# Editing a nanobody against a putative stabilisation protein

The target was a putative stabilisation protein from the Rhizobium/Agrobacterium group. Its binding site lay across helices and an N-terminal strand.

Target sequence: MKLRYTTRALREIDEAISYIGNHSPQGADNVAVRIREALTFLREQPFAGSVTSRKNTRRFFLKPYPYTVYYRVGAGEIIIQRFRHTSRKS

Starting nanobody: QVQLQESGGGLVQAGGSLRLSCTTSGRTSIYEYVSWFRQAPGEEREFVGAIRWSDGSTDYADSVKGRFTISRDNAKNTFYLQMNSLKTEDTAVYYCAALLSNDRRDASDYNYWGQGTQVTVSS

All structures and binding effects here were predicted, and none were measured. Numbering is sequential along each chain, with no antibody scheme.

Initially, the binder's CDR1 lay against target I13, I17, D29 and A32, while CDR3 reached target K2, L3, Y5, L10 and L39. Each mutant was built on, and compared with, the best design so far, called the incumbent. All edits were to the binder.

## E32D

This edit shortened a CDR1 glutamate that grazed target R36. On a quick pass, E32D seemed about neutral for predicted binding, so the starting design stayed. The aspartate packed against R36, while binder Y112 lost target L10, perhaps an even trade.

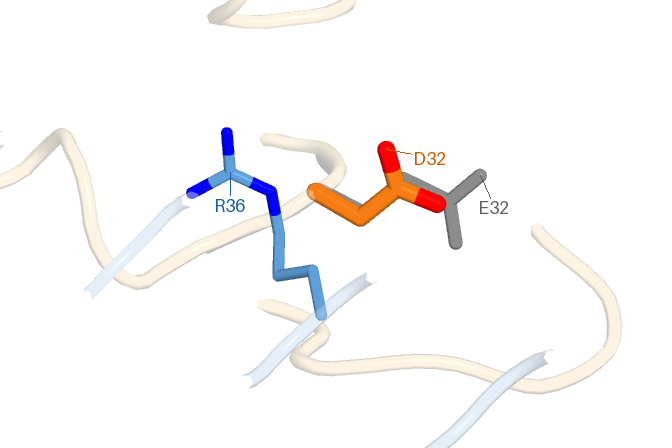
E32D beside target R36, with the old side chain gray, the new one orange and the target blue. Dashes in these pictures mark polar contacts in a single prediction; the description keeps to bonds found in a majority of the models.

## L100I, S101R, N102S and D106G

In CDR3, L100 rested on target Y5 and L39, and S101 brushed L3, Y5 and R43. Binder N102 hydrogen-bonded to the target's L3 backbone, and D106 paired with target K2. As a result of these edits, predicted affinity fell sharply. No reliable pose emerged, so contacts could not explain the loss.

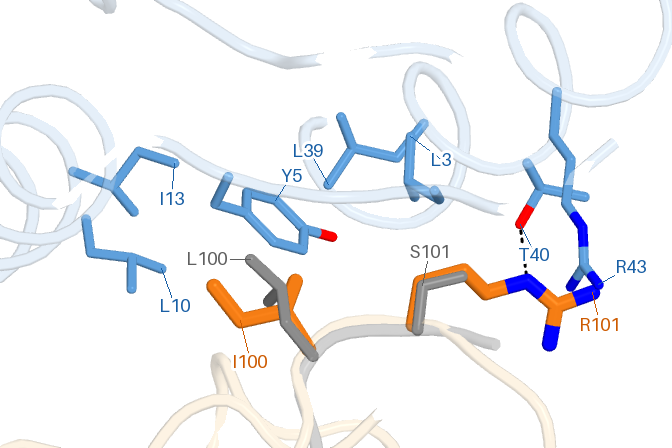
L100I and S101R near target Y5, L39 and R43.

## S101V

Here valine replaced the serine that skimmed target L3, Y5 and R43. Against this target, the edit was predicted to be favorable, and the mutant became the incumbent. V101 packed against target L3, R36 and L39 and made a backbone hydrogen bond to Y5. Its methyl groups probably covered nonpolar surface that serine had left exposed.

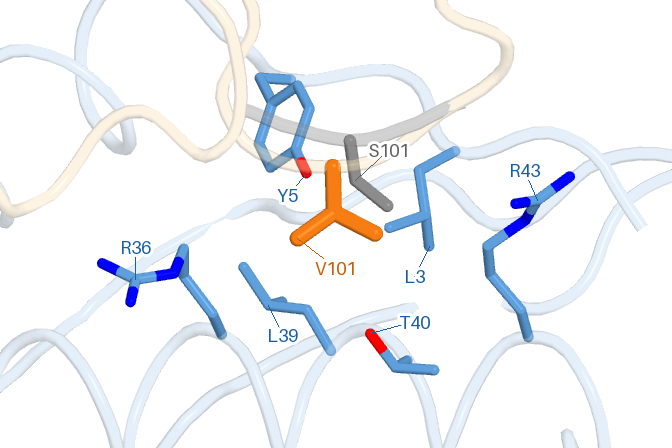
S101V among target L3, Y5, R36 and L39.

## R27I, S29R, E32Y and N102Y

Binder R27 lay along target I17, P25 and A28 and salt-bridged D29. Binder S29 also bonded to D29, E32 grazed target R36, and N102 held target L3. The predictions suggested these edits would make a weaker binder than the incumbent.

I27 had no lasting contact, although R29 took over the salt bridge. Y32 met target R36 and Y102 met R43. Binder L100 lost target L39, and V101 lost L3 and Y5, so a loosened CDR3 may have outweighed the gains.

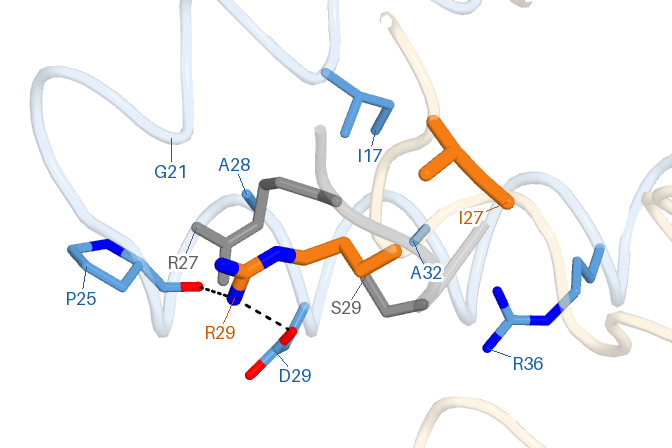
S29R and R27I near target I17, P25, A28 and D29.

## V101Q, N102M, D106Y and Y112M

These edits replaced V101 on target L3, R36 and L39, along with the binder's polar partners for L3, K2 and D14. Set against the incumbent, the mutant came out far worse in predicted binding.

Q101 hydrogen-bonded to target T40 and the R36 backbone, and M102 touched K2 and R43. Neither Y106 nor M112 held a contact. The new bonds probably could not repay the lost nonpolar packing and polar pairings.

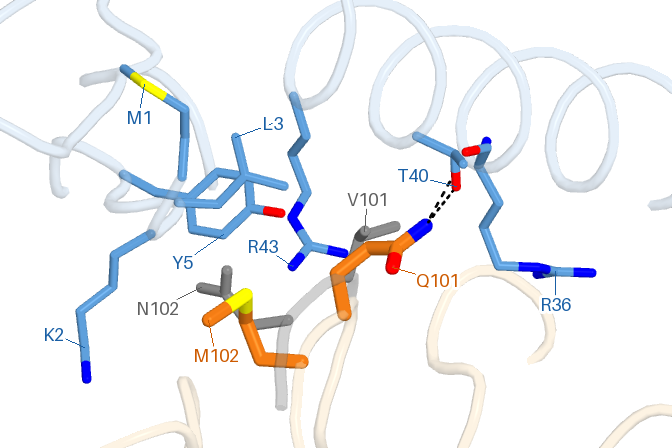
V101Q and N102M near target K2, L3, T40 and R43.

## N102G

This edit removed the CDR3 side chain that touched target L3 and bonded to its backbone. Predicted binding strength seemed higher than the incumbent's, and N102G was carried forward.

G102 only grazed target R43. Binder V2 gained packing on target D14, but V101 lost its bond to Y5 and D109 its packing on K2. The contacts did not explain the gain; glycine may have eased strain in the loop.

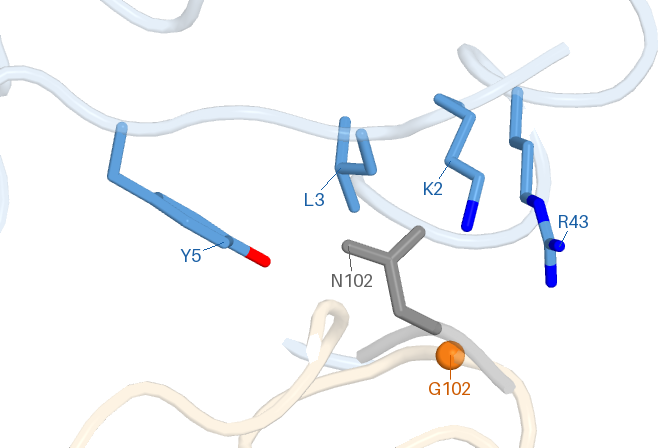
N102G near target K2, L3, Y5 and R43.

## R27G, T28I, I30V and D55S

Binder R27 still engaged target I17, P25, A28 and D29, while I30 sat among I13, I17, A32 and I35. T28 in CDR1 and D55 in CDR2 had no lasting contacts. At first look, the set helped predicted binding, and all four edits joined the incumbent.

V30 kept the same nonpolar neighbors and added a backbone hydrogen bond to target R36. G27 made only glancing contacts, I28 and S55 stayed clear, and binder S29 released target D29. Meanwhile, binder Y31 settled against target D14, and E32 against R36. Smaller side chains may have let CDR1 sit more snugly, though no edit was isolated.

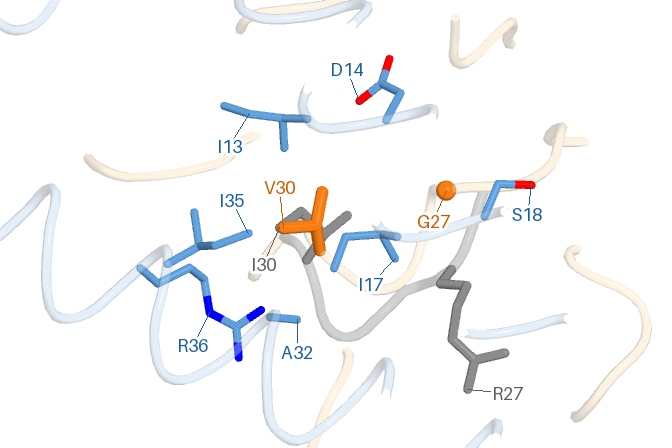
I30V and R27G near target I13, I17, A32 and I35.

## G27E, S29N, W53K and V101D

Binder G27 skimmed target D14, I17 and S18, and S29 had a backbone bond to R36. W53 in CDR2 grazed target D29, and V101 covered L3, R36 and L39. With these edits, modelled affinity dropped steeply.

E27 touched target I17 and S18, and D101 bonded to T40 and salt-bridged R43. However, N29 lost the backbone bond, K53 brought positive charge near target R36, and binder V30 left I13 and I35. Repulsion and lost packing plausibly outweighed the new polar contacts.

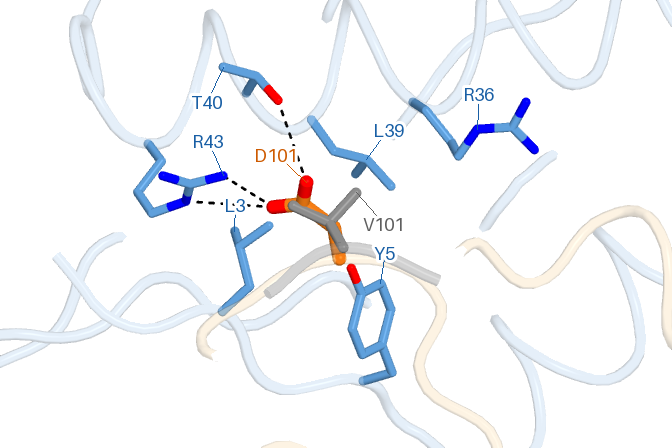
V101D near target L3, L39, T40 and R43.

## Y31R, L100D, S108Q and D109A

Binder Y31 hydrogen-bonded to target D14, L100 lay against Y5, R36 and L39, and S108 and D109 brushed K2. For predicted binding, this combination was strongly unfavorable. It gave no dependable pose. Putting aspartate in leucine's largely nonpolar seat was one possible cause, since burying charge is costly.

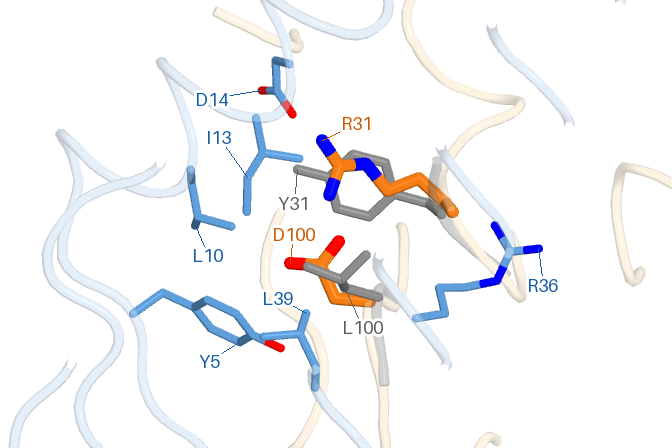
L100D and Y31R laid onto the earlier design's pose, near target Y5, D14 and L39.

## V30M

This edit lengthened the CDR1 valine nestled among target I13, I17, A32 and I35. It was predicted to leave the binder far less potent than the incumbent. M30 touched target D14 but lost I35, and binder V2, Y31 and E32 all lost packing. The longer, unbranched chain probably fitted poorly and disturbed its neighbors.

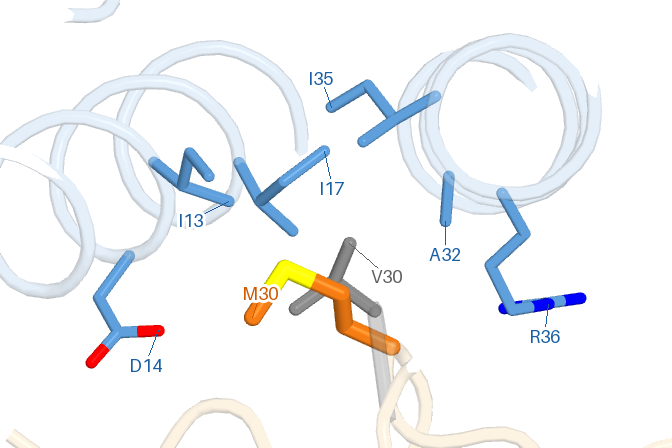
V30M among target I13, D14, I17, A32 and I35.

## L100Y, D109E, N111L and Y112F

Binder L100 occupied its seat at target Y5, R36 and L39, and D109 grazed K2. Binder N111 touched target Y5 and L10, while Y112 touched L10 and bonded to D14. Compared with the incumbent, computed binding was far worse. No trustworthy pose emerged, leaving crowding at position 100 and the missing Y112 hydroxyl as guesses.

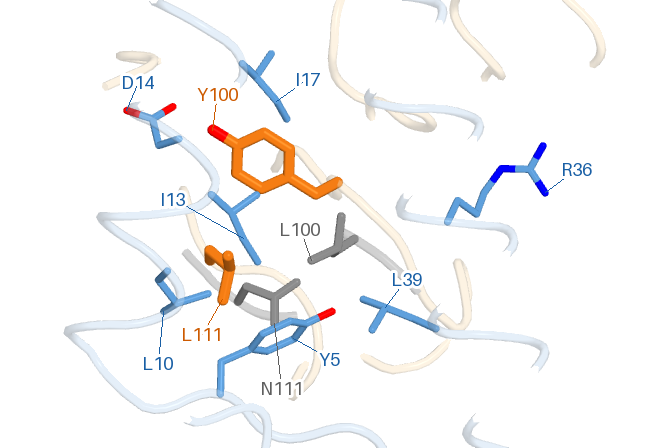
L100Y and N111L near target Y5, L10 and L39.

## Y112H

This edit swapped the CDR3 tyrosine that leaned on target L10 and D14 and hydrogen-bonded to the latter. Predicted binding strength seemed roughly level with that of the incumbent, which stayed. H112 kept the L10 contact and the D14 bond, suggesting that a smaller polar ring could do the same job.

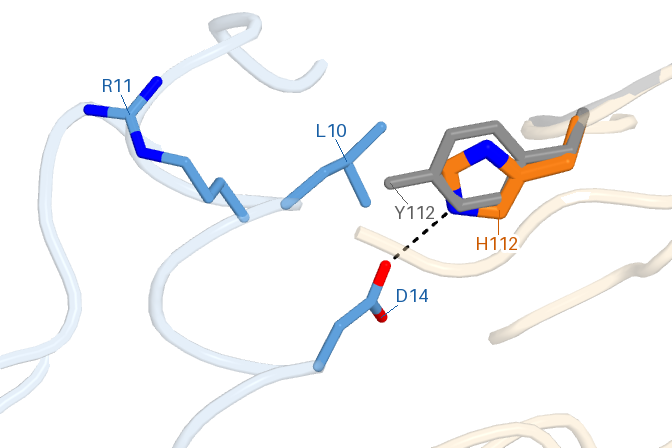
Y112H beside target L10, R11 and D14.

## L100F

An aromatic ring replaced the leucine lying against target Y5, R36 and L39. The short verdict was that L100F badly hurt predicted binding. F100 left Y5 and reached target I17, A32 and I35, while binder V30 lost I13 and V2 lost D14. The ring probably intruded on V30's space, so touching more residues did not mean fitting better.

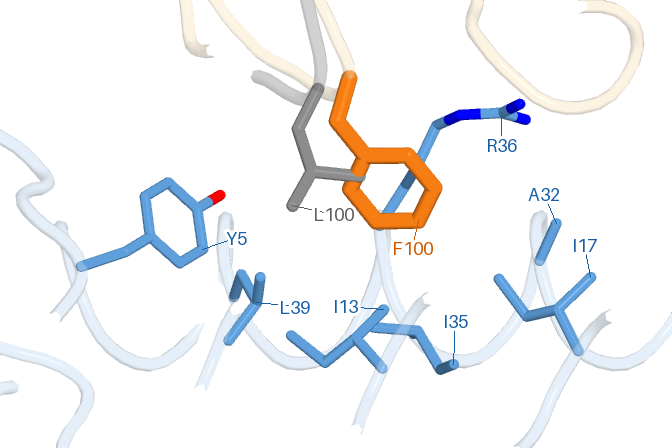
L100F among target Y5, I17, A32, I35 and L39.

## G26R, V30K, L100K and V101P

Binder G26 only brushed target S18, whereas V30, L100 and V101 covered the nonpolar surface around I13, I35 and L39. Following these edits, expected affinity plunged, and no pose could be trusted. Lysines probably suited that surface poorly, and proline may have distorted CDR3.

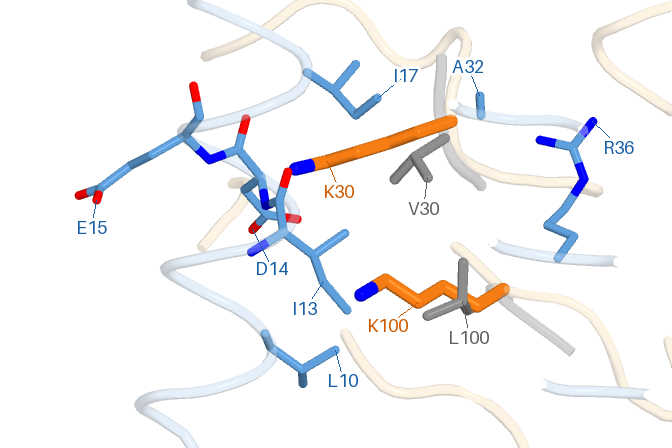
V30K and L100K laid onto the earlier design's pose, near target I13, I17 and R36.

## G27R, S55G, V101A and G102N

Binder G27 and G102 made only glancing contacts, S55 had no steady partner, and V101 covered target L3, R36 and L39. Toward this target, the set was computed to be unfavorable.

R27 reached target I17 and G21, and N102 regained its L3 bond, but A101 kept only L39. Reduced packing and the reversal of N102G probably both contributed, despite extra CDR3 contacts with target K2 and Y5.

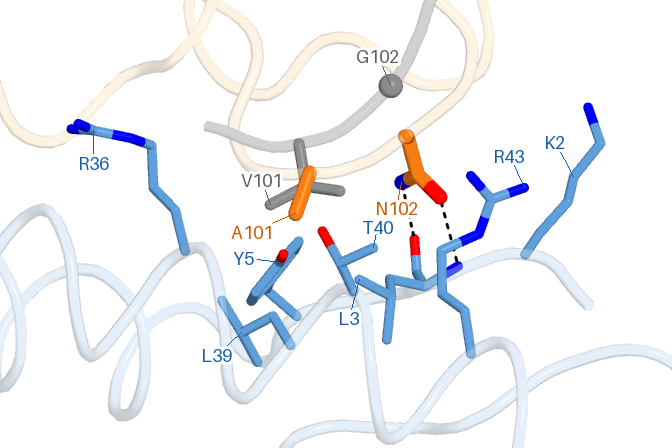
V101A and G102N near target L3, R36 and L39.

## V30F

Phenylalanine replaced the valine held by target I13, I17, A32 and I35. The edit was expected to make binding much weaker than the incumbent's. F30 lost I13 and I35 and instead met target A28 and D29, suggesting that the ring was too bulky for valine's niche.

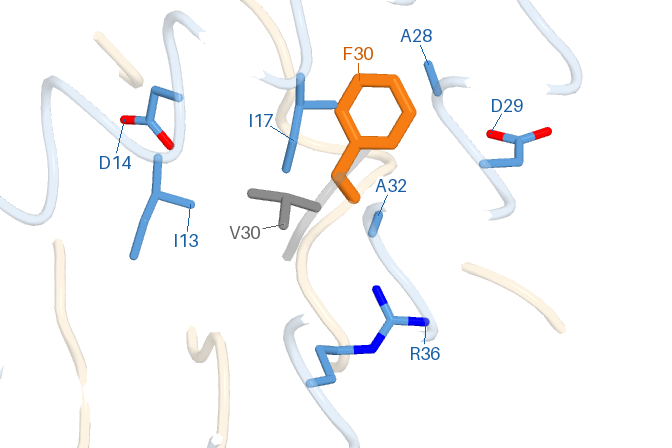
V30F near target I13, I17, A28, D29 and A32.

## L100V

This edit shortened the leucine spanning target Y5, R36 and L39. Next to the incumbent, modelled binding was far worse. V100 only skimmed those residues, and binder Y31 lost packing on target D14. Valine apparently lacked the reach, so being hydrophobic was not enough.

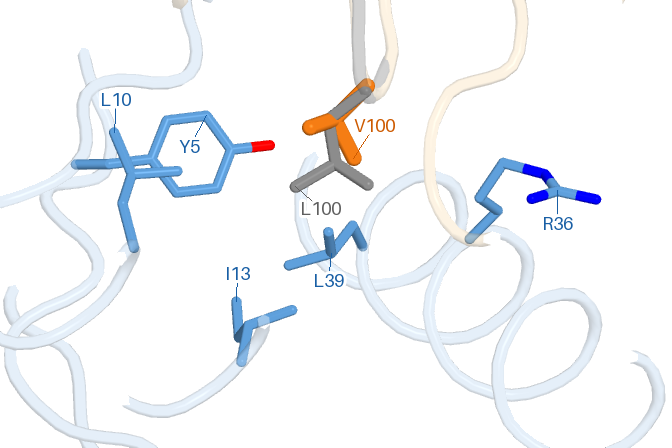
L100V near target Y5, R36 and L39.

## S29G, Y31L, S108D and Y112F

Binder S29 had a backbone bond to target R36, S108 grazed K2, and both tyrosines hydrogen-bonded to D14. Predicted binding strength seemed far lower than the incumbent's.

G29, L31 and D108 made only faint contacts, and F112 kept just target L10. Binder V2 also released D14, and V30 lost A32. Stripping target D14 of its partners was a plausible cause, which new CDR3 contacts with T40 and R43 apparently could not offset.

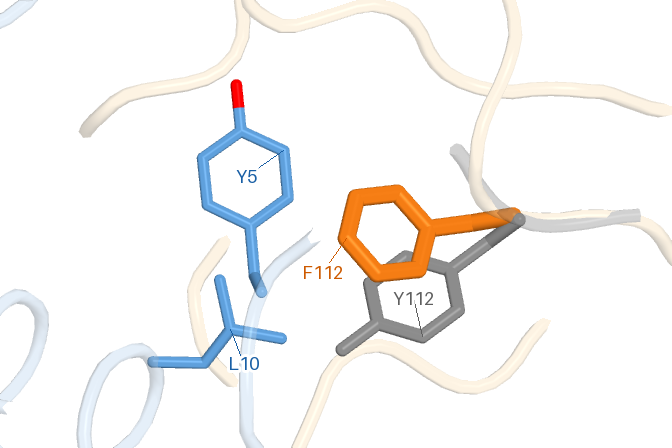
Y112F near target Y5 and L10, with the old binder laid onto the new pose.

## The resulting design

The best design carried R27G, T28I, I30V, D55S, S101V and N102G. Its predicted binding was far better than the starting nanobody's, and its interface was modelled with confidence.

Final sequence: QVQLQESGGGLVQAGGSLRLSCTTSGGISVYEYVSWFRQAPGEEREFVGAIRWSSGSTDYADSVKGRFTISRDNAKNTFYLQMNSLKTEDTAVYYCAALLVGDRRDASDYNYWGQGTQVTVSS

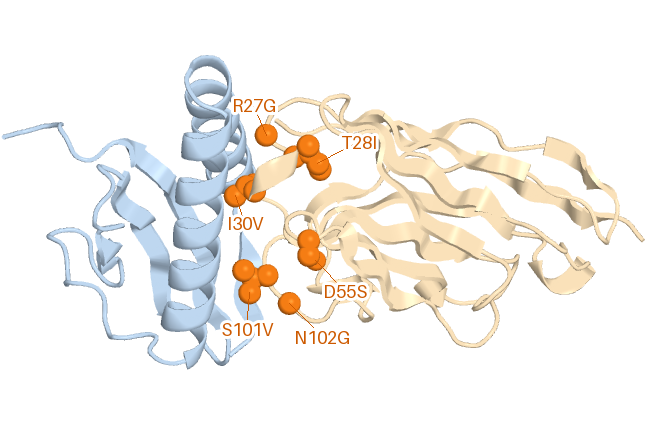
The final complex, with the target pale blue, the binder pale orange and side chains that differ from the start as orange spheres.

The predictions favored closely fitted aliphatic side chains at binder positions 30, 100 and 101. Position 30 suited a compact, branched residue such as valine against target I13, I17, A32 and I35. Position 100 preferred leucine to both phenylalanine and valine, and valine at 101 covered target L3, R36 and L39, with glycine favored next door.

Around that core, the favored design made backbone hydrogen bonds from binder S29 and V30 to target R36, and rested N111 on Y5 and L10. Binder V2, Y31 and Y112 bonded to target D14, with histidine tolerated at 112.

The predictions argued against methionine or phenylalanine at 30 and against resizing L100. Less certainly, because those edits came in groups, they also disfavored putting charge in the core or removing the hydrogen bonds to target D14.